Scientist: This site on ribonuclease VapC from the Microgenomates group is mostly helical, with greasy side chains set among charged and polar ones. How can a nanobody cover the former while satisfying the latter?

The target is: MDKFLIDSDIIIWYLKGRDKEVQLLEELSRKGELFTSVVTIAEIRAGLTKDAKKIIRELKNIFKPLDITEEIAELTGEFKQKYKLDIADMFIAATAVVNKLTLVTYNKKHFSMPQIKLYSVSTPR

The starting nanobody is: QVQLVESGGALVQPGGSLRLSCAASGFTVSEVLMRWYRQAPGKEREWVAGMFGITGKTSYEDSVKGRFTISRDDARNTVYLQMNSLKPEDTAVYYCNVLYGGQYWGQGTQVTVSS

Modelled complex:
Amino acid sequence: MDKFLIDSDIIIWYLKGRDKEVQLLEELSRKGELFTSVVTIAEIRAGLTKDAKKIIRELKNIFKPLDITEEIAELTGEFKQKYKLDIADMFIAATAVVNKLTLVTYNKKHFSMPQIKLYSVSTPR
Amino acid sequence: QVQLVESGGALVQPGGSLRLSCAASGFTVSEVLMRWYRQAPGKEREWVAGMFGITGKTSYEDSVKGRFTISRDDARNTVYLQMNSLKPEDTAVYYCNVLYGGQYWGQGTQVTVSS
Repeated sequence: MDKFLIDSDIIIWYLKGRDKEVQLLEELSRKGELFTSVVTIAEIRAGLTKDAKKIIRELKNIFKPLDITEEIAELTGEFKQKYKLDIADMFIAATAVVNKLTLVTYNKKHFSMPQIKLYSVSTPR
Repeated sequence: QVQLVESGGALVQPGGSLRLSCAASGFTVSEVLMRWYRQAPGKEREWVAGMFGITGKTSYEDSVKGRFTISRDDARNTVYLQMNSLKPEDTAVYYCNVLYGGQYWGQGTQVTVSS
């Protein structure tokens, strides 16, 4: 069974009700397990004004949240030094590598590391 | 403890209608991903419909679009599948499923579409 790490942009569009992300998440949930990072939860919570507690509770029920461990933090630092990209993206990258997850993101340019397995997102029609 | 109890399965004529119910306990249906699956004799279990919690957004397998409607009653913590224009190929055991950290399944309810 596949294991997917879902990036924040996809979850944000899902929360806005965009059909593309609703359908994608339903499909992925049938192919495997859905995960998110606590970094992503923090980013989403920062943007919420109404129903925040219920929304975060739903996200935690549908997406298994993954903590930043010492191993993830150390690999994040290595990625930050090597790629010089936004540290939040490097946390996501390290989380995917350490937990052996397939990363689902629209921002593929920030995740060019050879250690990362990227999910091929279907082009909308 | 997570529990899902399906009911409402019956023998119906082609073209008829039927509403299935899935009574849920141990979680809140408006904060999870609720799904219906079905399994015809000798076939693999197939996804039929899903409903996300807060957004209320629904999705359907192509062969049931326009005929089946997933809905819920938050006060009763119950999910429904309204099945219209039933066909013999809809004959199956129908299962309620929830994504709530992991997947959980009900025991199923039999739907038979026959003249």

Colleague: All structures and binding effects here are computed, not measured. Numbering runs sequentially along each chain, without an antibody scheme. Each round mutates the best nanobody so far, called the parent.

Scientist: Binder V32 rests against target N61, while binder L99 grazes target S29, L34, N61 and I62. How would V32W/L99N change the interaction?

Colleague: It is predicted to weaken it. The tryptophan still meets only target N61, and the asparagine has no steady partner. Binder K57 also loses its bonds to target G17 and D19, and binder Y100 leaves target N61, suggesting a disturbed fit. Either mutation could be responsible.

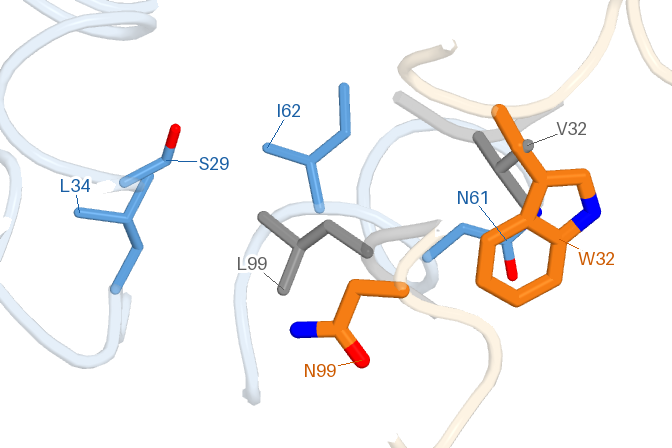
V32W/L99N, with old side chains in gray, new ones in orange, and target S29, L34, N61 and I62 in blue. The close-ups each come from a single predicted structure, whose polar contacts are dashed; the text goes by what most predictions agree on, which may be fewer bonds.

Scientist: In CDR2, binder I54 lies against target K54, I55 and E58, and binder T55 against target Y14 and L15. Is binding impaired by I54V/T55V?

Colleague: Not at all; predicted binding improves, and this becomes the parent. Both positions keep their partners, while binder E31 gains contact with target K54 and binder L99 with target I62. Trading threonine's hydroxyl for a methyl plausibly suits its hydrophobic neighbours, though neither mutation is tested alone.

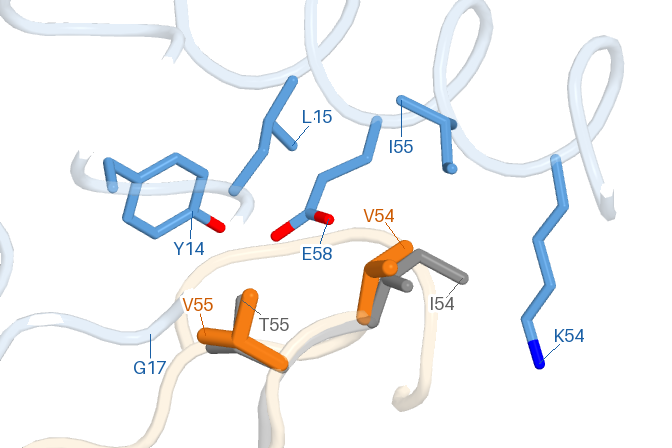
I54V/T55V beside target Y14, L15, K54, I55 and E58.

Scientist: Binder S30 just brushes target K54, and binder L99 now rests on target I62. How should S30A/L99F rank against the parent?

Colleague: Far below it in predicted binding. The alanine still only brushes target K54, while the phenylalanine reaches target S29 and L34 as well as I62. Those contacts don't explain the loss, although the ring may be too bulky.

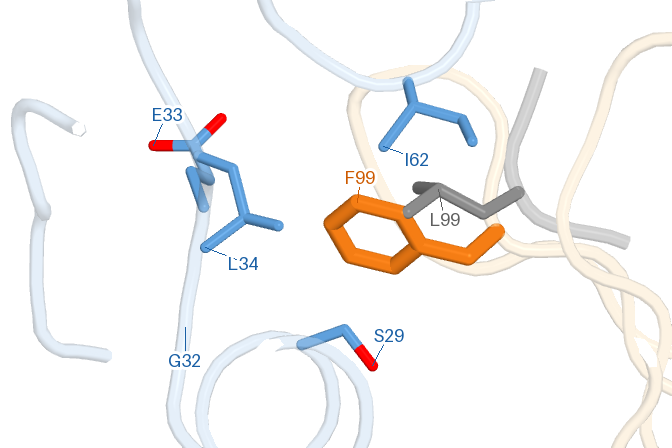
L99F beside target S29, L34 and I62.

Scientist: Binder F52 nestles among target Y14, V22, L25, E26 and I62. Binder S59 skims target E26, and binder G101 makes a backbone-to-backbone hydrogen bond with target N61. What does F52D/S59Q/G101L do to binding?

Colleague: It greatly weakens predicted binding, leaving no reliable bound arrangement. A carboxylate among hydrophobic residues and beside target E26 is a likely problem, but the other mutations may contribute.

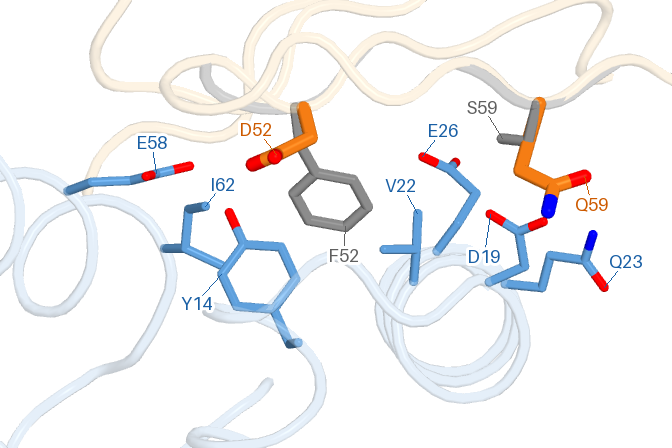
F52D/S59Q laid onto the parent's pose, near target Y14, V22, E26 and I62.

Scientist: Besides S30 and F52, consider binder E31, which touches target K54, forms a salt bridge with target R57 and bonds through its backbone to target N61. What does S30N/E31P/F52L do to affinity?

Colleague: It sharply reduces predicted affinity, and the nanobody cannot be placed with confidence. Proline removes a charge and constrains CDR1, while leucine offers less surface than phenylalanine. Either might undermine the fit.

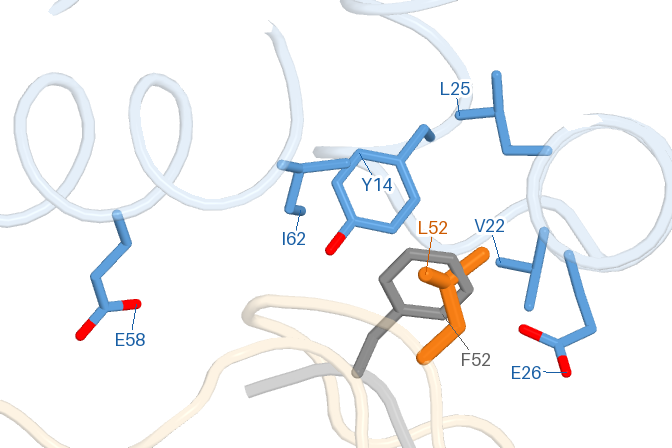
F52L among target Y14, V22, L25, E26 and I62.

Scientist: In CDR3, binder L99 contacts target I62 and binder G101 bonds to the backbone of target N61. How would L99F/G101S change the interaction?

Colleague: It is expected to weaken it greatly. Serine keeps the backbone bond and adds a hydrogen bond to that same backbone. Phenylalanine again reaches target S29, L34 and I62, but binder L33 loses target I62. Both variants carrying L99F fare badly, which suggests crowding without proving it.

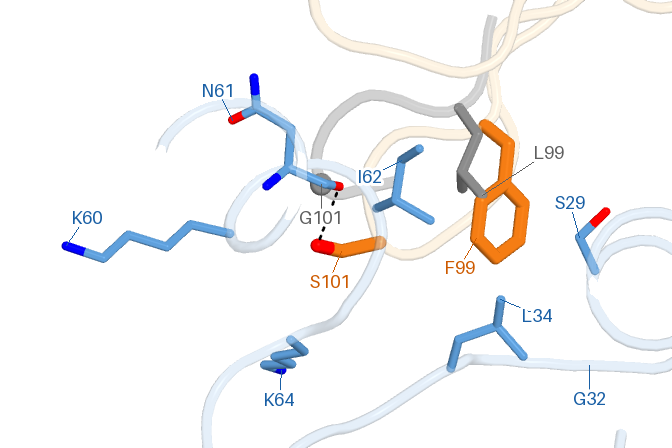
L99F/G101S near target S29, L34, N61 and I62.

Scientist: Binder R35 hydrogen-bonds to target S29, and binder Y100 leans on target N61. Is binding impaired by R35I/Y100K?

Colleague: Yes, severely in the prediction, with no dependable pose. Isoleucine cannot replace arginine's hydrogen bond or its positive charge near target E26. That may matter, as may losing the tyrosine ring.

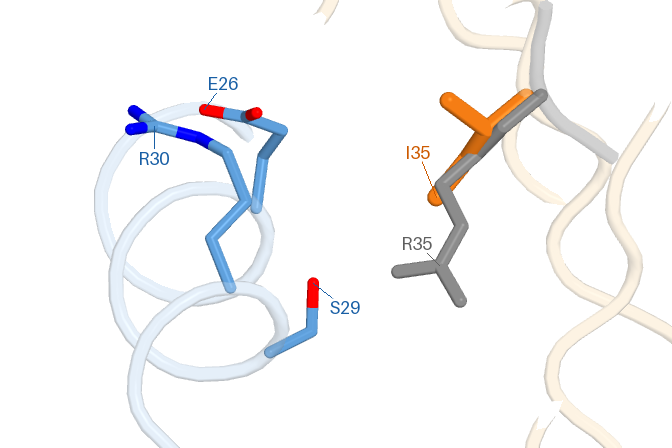
R35I near target E26, S29 and R30.

Scientist: Binder V54 touches target K54, I55 and E58, binder V55 covers target Y14 and L15, and binder G101 has only its backbone bond to target N61. Where does V54I/V55I/G101R rank?

Colleague: Above the parent in predicted binding, so it takes over. Binder I54 keeps its backbone bond to target E58 but no longer packs against it, and binder I55 retains the valine's partners. The arginine preserves the backbone bond while adding packing and a hydrogen bond with target N61. That fuller engagement could explain the gain, as could a larger hydrophobic group at binder position 55.

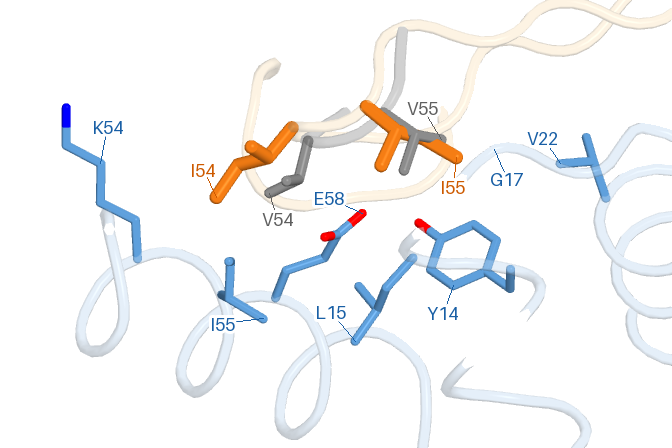
V54I/V55I beside target Y14, L15, K54, I55 and E58.

Scientist: Binder G50 hardly reaches target E26, and binder Y100 still lies against target N61. What does G50S/Y100H do to binding?

Colleague: Nothing notable; predicted binding holds steady, and the parent stays. Serine touches and hydrogen-bonds to target E26, and histidine does likewise with target N61. The new bonds may only repay the cost of taking these polar groups out of water.

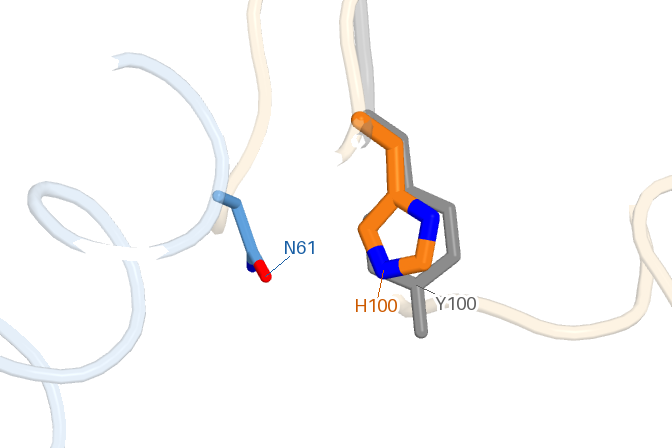
Y100H beside target N61.

Scientist: Binder I54 sits against target K54 and I55, with its backbone bonded to target E58. Binder T58 has no lasting target contact. What does I54V/T58S do to affinity?

Colleague: It raises predicted affinity, making this the parent. Valine regains packing against target E58, and binder S30 gains a hydrogen bond to target K54. The new serine has no steady partner either. CDR2 may settle more comfortably, but either mutation could cause that.

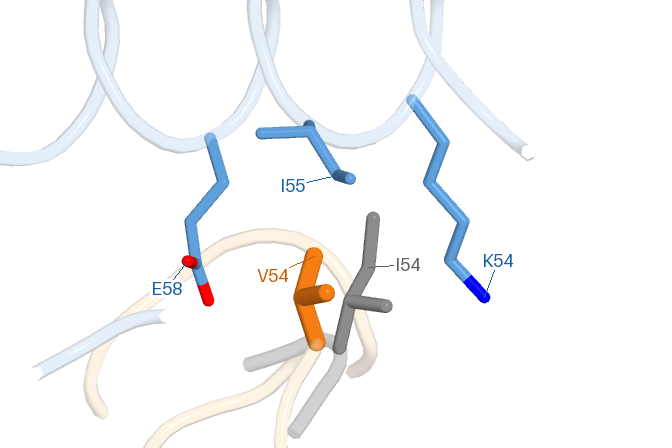
I54V beside target K54, I55 and E58.

Scientist: Binder R35 bonds to target S29, the backbone of binder G53 bonds to target E58, and binder S59 grazes target E26. How would R35D/G53K/S59K change the interaction?

Colleague: It would weaken it greatly, by the prediction, and no trustworthy complex emerges. Aspartate may repel target E26, and lysine may not fit where glycine sits.

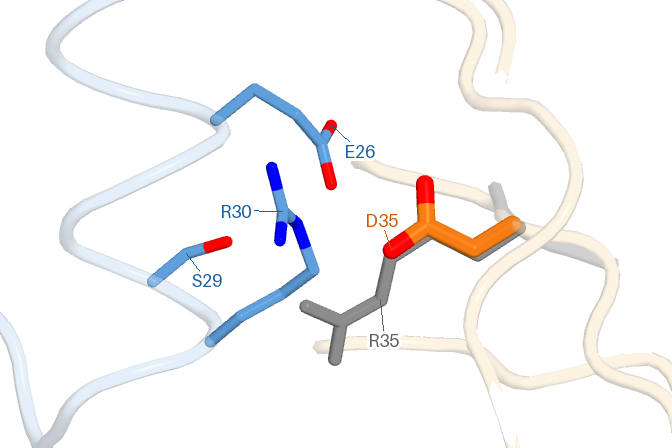
R35D laid onto the parent's pose, near target E26, S29 and R30.

Scientist: Take binder R35 and G53 again, along with binder R101 and its hold on target N61. Is binding impaired by R35D/G53R/R101V?

Colleague: Yes, predicted binding falls steeply, again without a credible pose. The same repulsion and crowding could apply, and valine cannot make side-chain hydrogen bonds. These effects can't be separated.

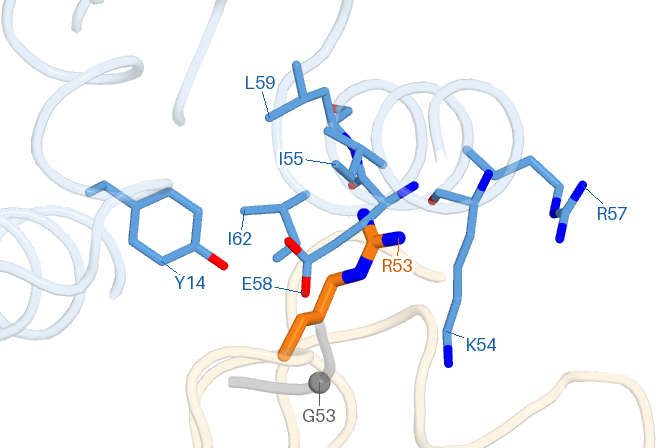
G53R laid onto the parent's pose, near target Y14, I55, E58 and I62.

Scientist: Binder F52 spans the patch around target Y14, V22 and L25, while binder R101 engages target N61. How should F52A/R101Q rank?

Colleague: Far below the parent in modelled binding. Alanine reaches only target Y14, which binder I55 no longer touches. Glutamine keeps the packing and backbone bond with target N61 but lacks the additional hydrogen bond. Binder R35 gains a salt bridge to target E26, and binder Q103 a bond to the backbone of target S29. Lost hydrophobic coverage probably outweighs those gains, though R101Q may also cost something.

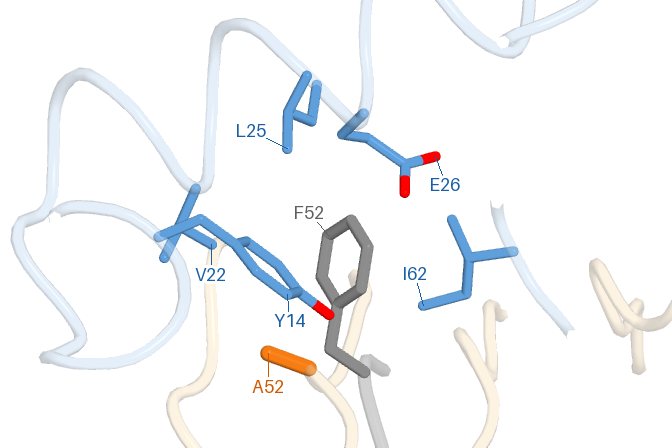
F52A among target Y14, V22, L25, E26 and I62.

Scientist: In CDR1, binder V32 touches target N61, and binder L33 lies against target E26 and I62. What does V32Y/L33N do to binding?

Colleague: It weakens predicted binding a great deal, leaving the placement uncertain. Asparagine is probably a poor partner for target I62, and the larger tyrosine might also disturb the loop.

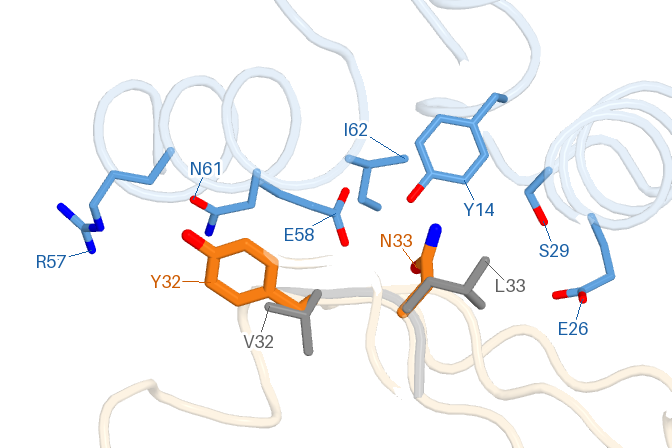
V32Y/L33N laid onto the parent's pose, near target E26, N61 and I62.

Scientist: With binder R35 bonded to target S29 and binder L99 against target I62, what does R35Q/L99N do to affinity?

Colleague: It greatly reduces expected affinity. Both new side chains merely skim the target, and binder S30 loses its bond to target K54. Binder Y37 picks up target R30 and binder Q103 the backbone of target S29, apparently too little to replace arginine's reach and leucine's hydrophobic contact.

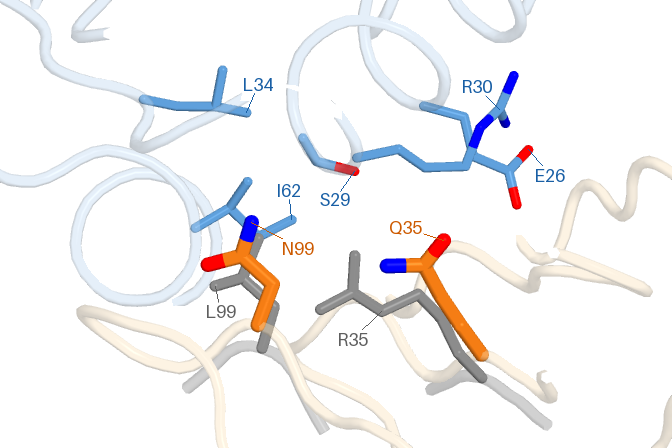
R35Q/L99N near target E26, S29, R30, L34 and I62.

Scientist: Binder K57 lies along target G17 and V22, bonds to that glycine's backbone and forms a salt bridge with target D19. How would R35T/K57F, which also replaces the partner of target S29, change the interaction?

Colleague: It is predicted to weaken it greatly. The pose shifts, with phenylalanine against target K16 and G17 and threonine scarcely reaching target E26. Binder Y37 gains bonds to target E26 and R30, and binder F52 meets target G17, but CDR1 loses contacts with target K54 and I62. Removing positive charges near target D19 and E26 plausibly unsettles the interface.

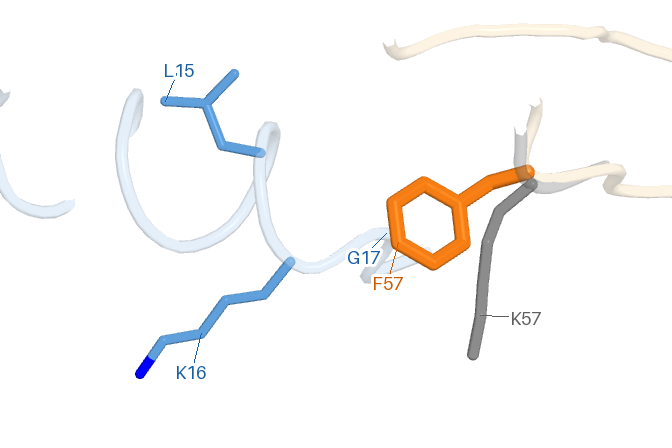
K57F near target L15, K16 and G17, with the parent laid onto the new pose.

Scientist: Which design comes out best overall?

Colleague: The one carrying I54V/T55I/T58S/G101R relative to the start. Its predicted binding is far better than the starting nanobody's, and its interface is modelled with confidence.

Its sequence is: QVQLVESGGALVQPGGSLRLSCAASGFTVSEVLMRWYRQAPGKEREWVAGMFGVIGKSSYEDSVKGRFTISRDDARNTVYLQMNSLKPEDTAVYYCNVLYRGQYWGQGTQVTVSS

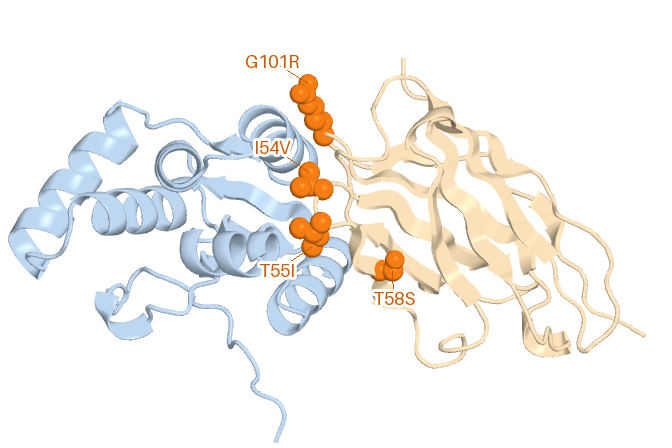
The final complex, with the target in pale blue, the binder in pale orange and side chains that differ from the start as orange spheres.

Scientist: What does this target want from a binder?

Colleague: The predictions favor a hydrophobic centre: binder F52 over target Y14, V22, L25 and I62, binder L33 and L99 against target I62, and an aliphatic side chain at binder position 55 against target Y14 and L15. Valine and isoleucine both appear at binder position 54 in improved designs, with valine in the best.

Around that centre, they favor long, charged side chains: binder E31 for target R57, binder K57 for target D19, binder R35 near target E26 and S29, and binder R101 on target N61. Binder G53 and V54 supply backbone bonds to target E58.

They disfavor variants that shrink binder F52, replace binder R35, put asparagine in place of binder L33 or L99, or add bulk at binder positions 53 or 99. Every round combines mutations, so these preferences remain inferences, and extra contacts alone don't guarantee better predicted binding.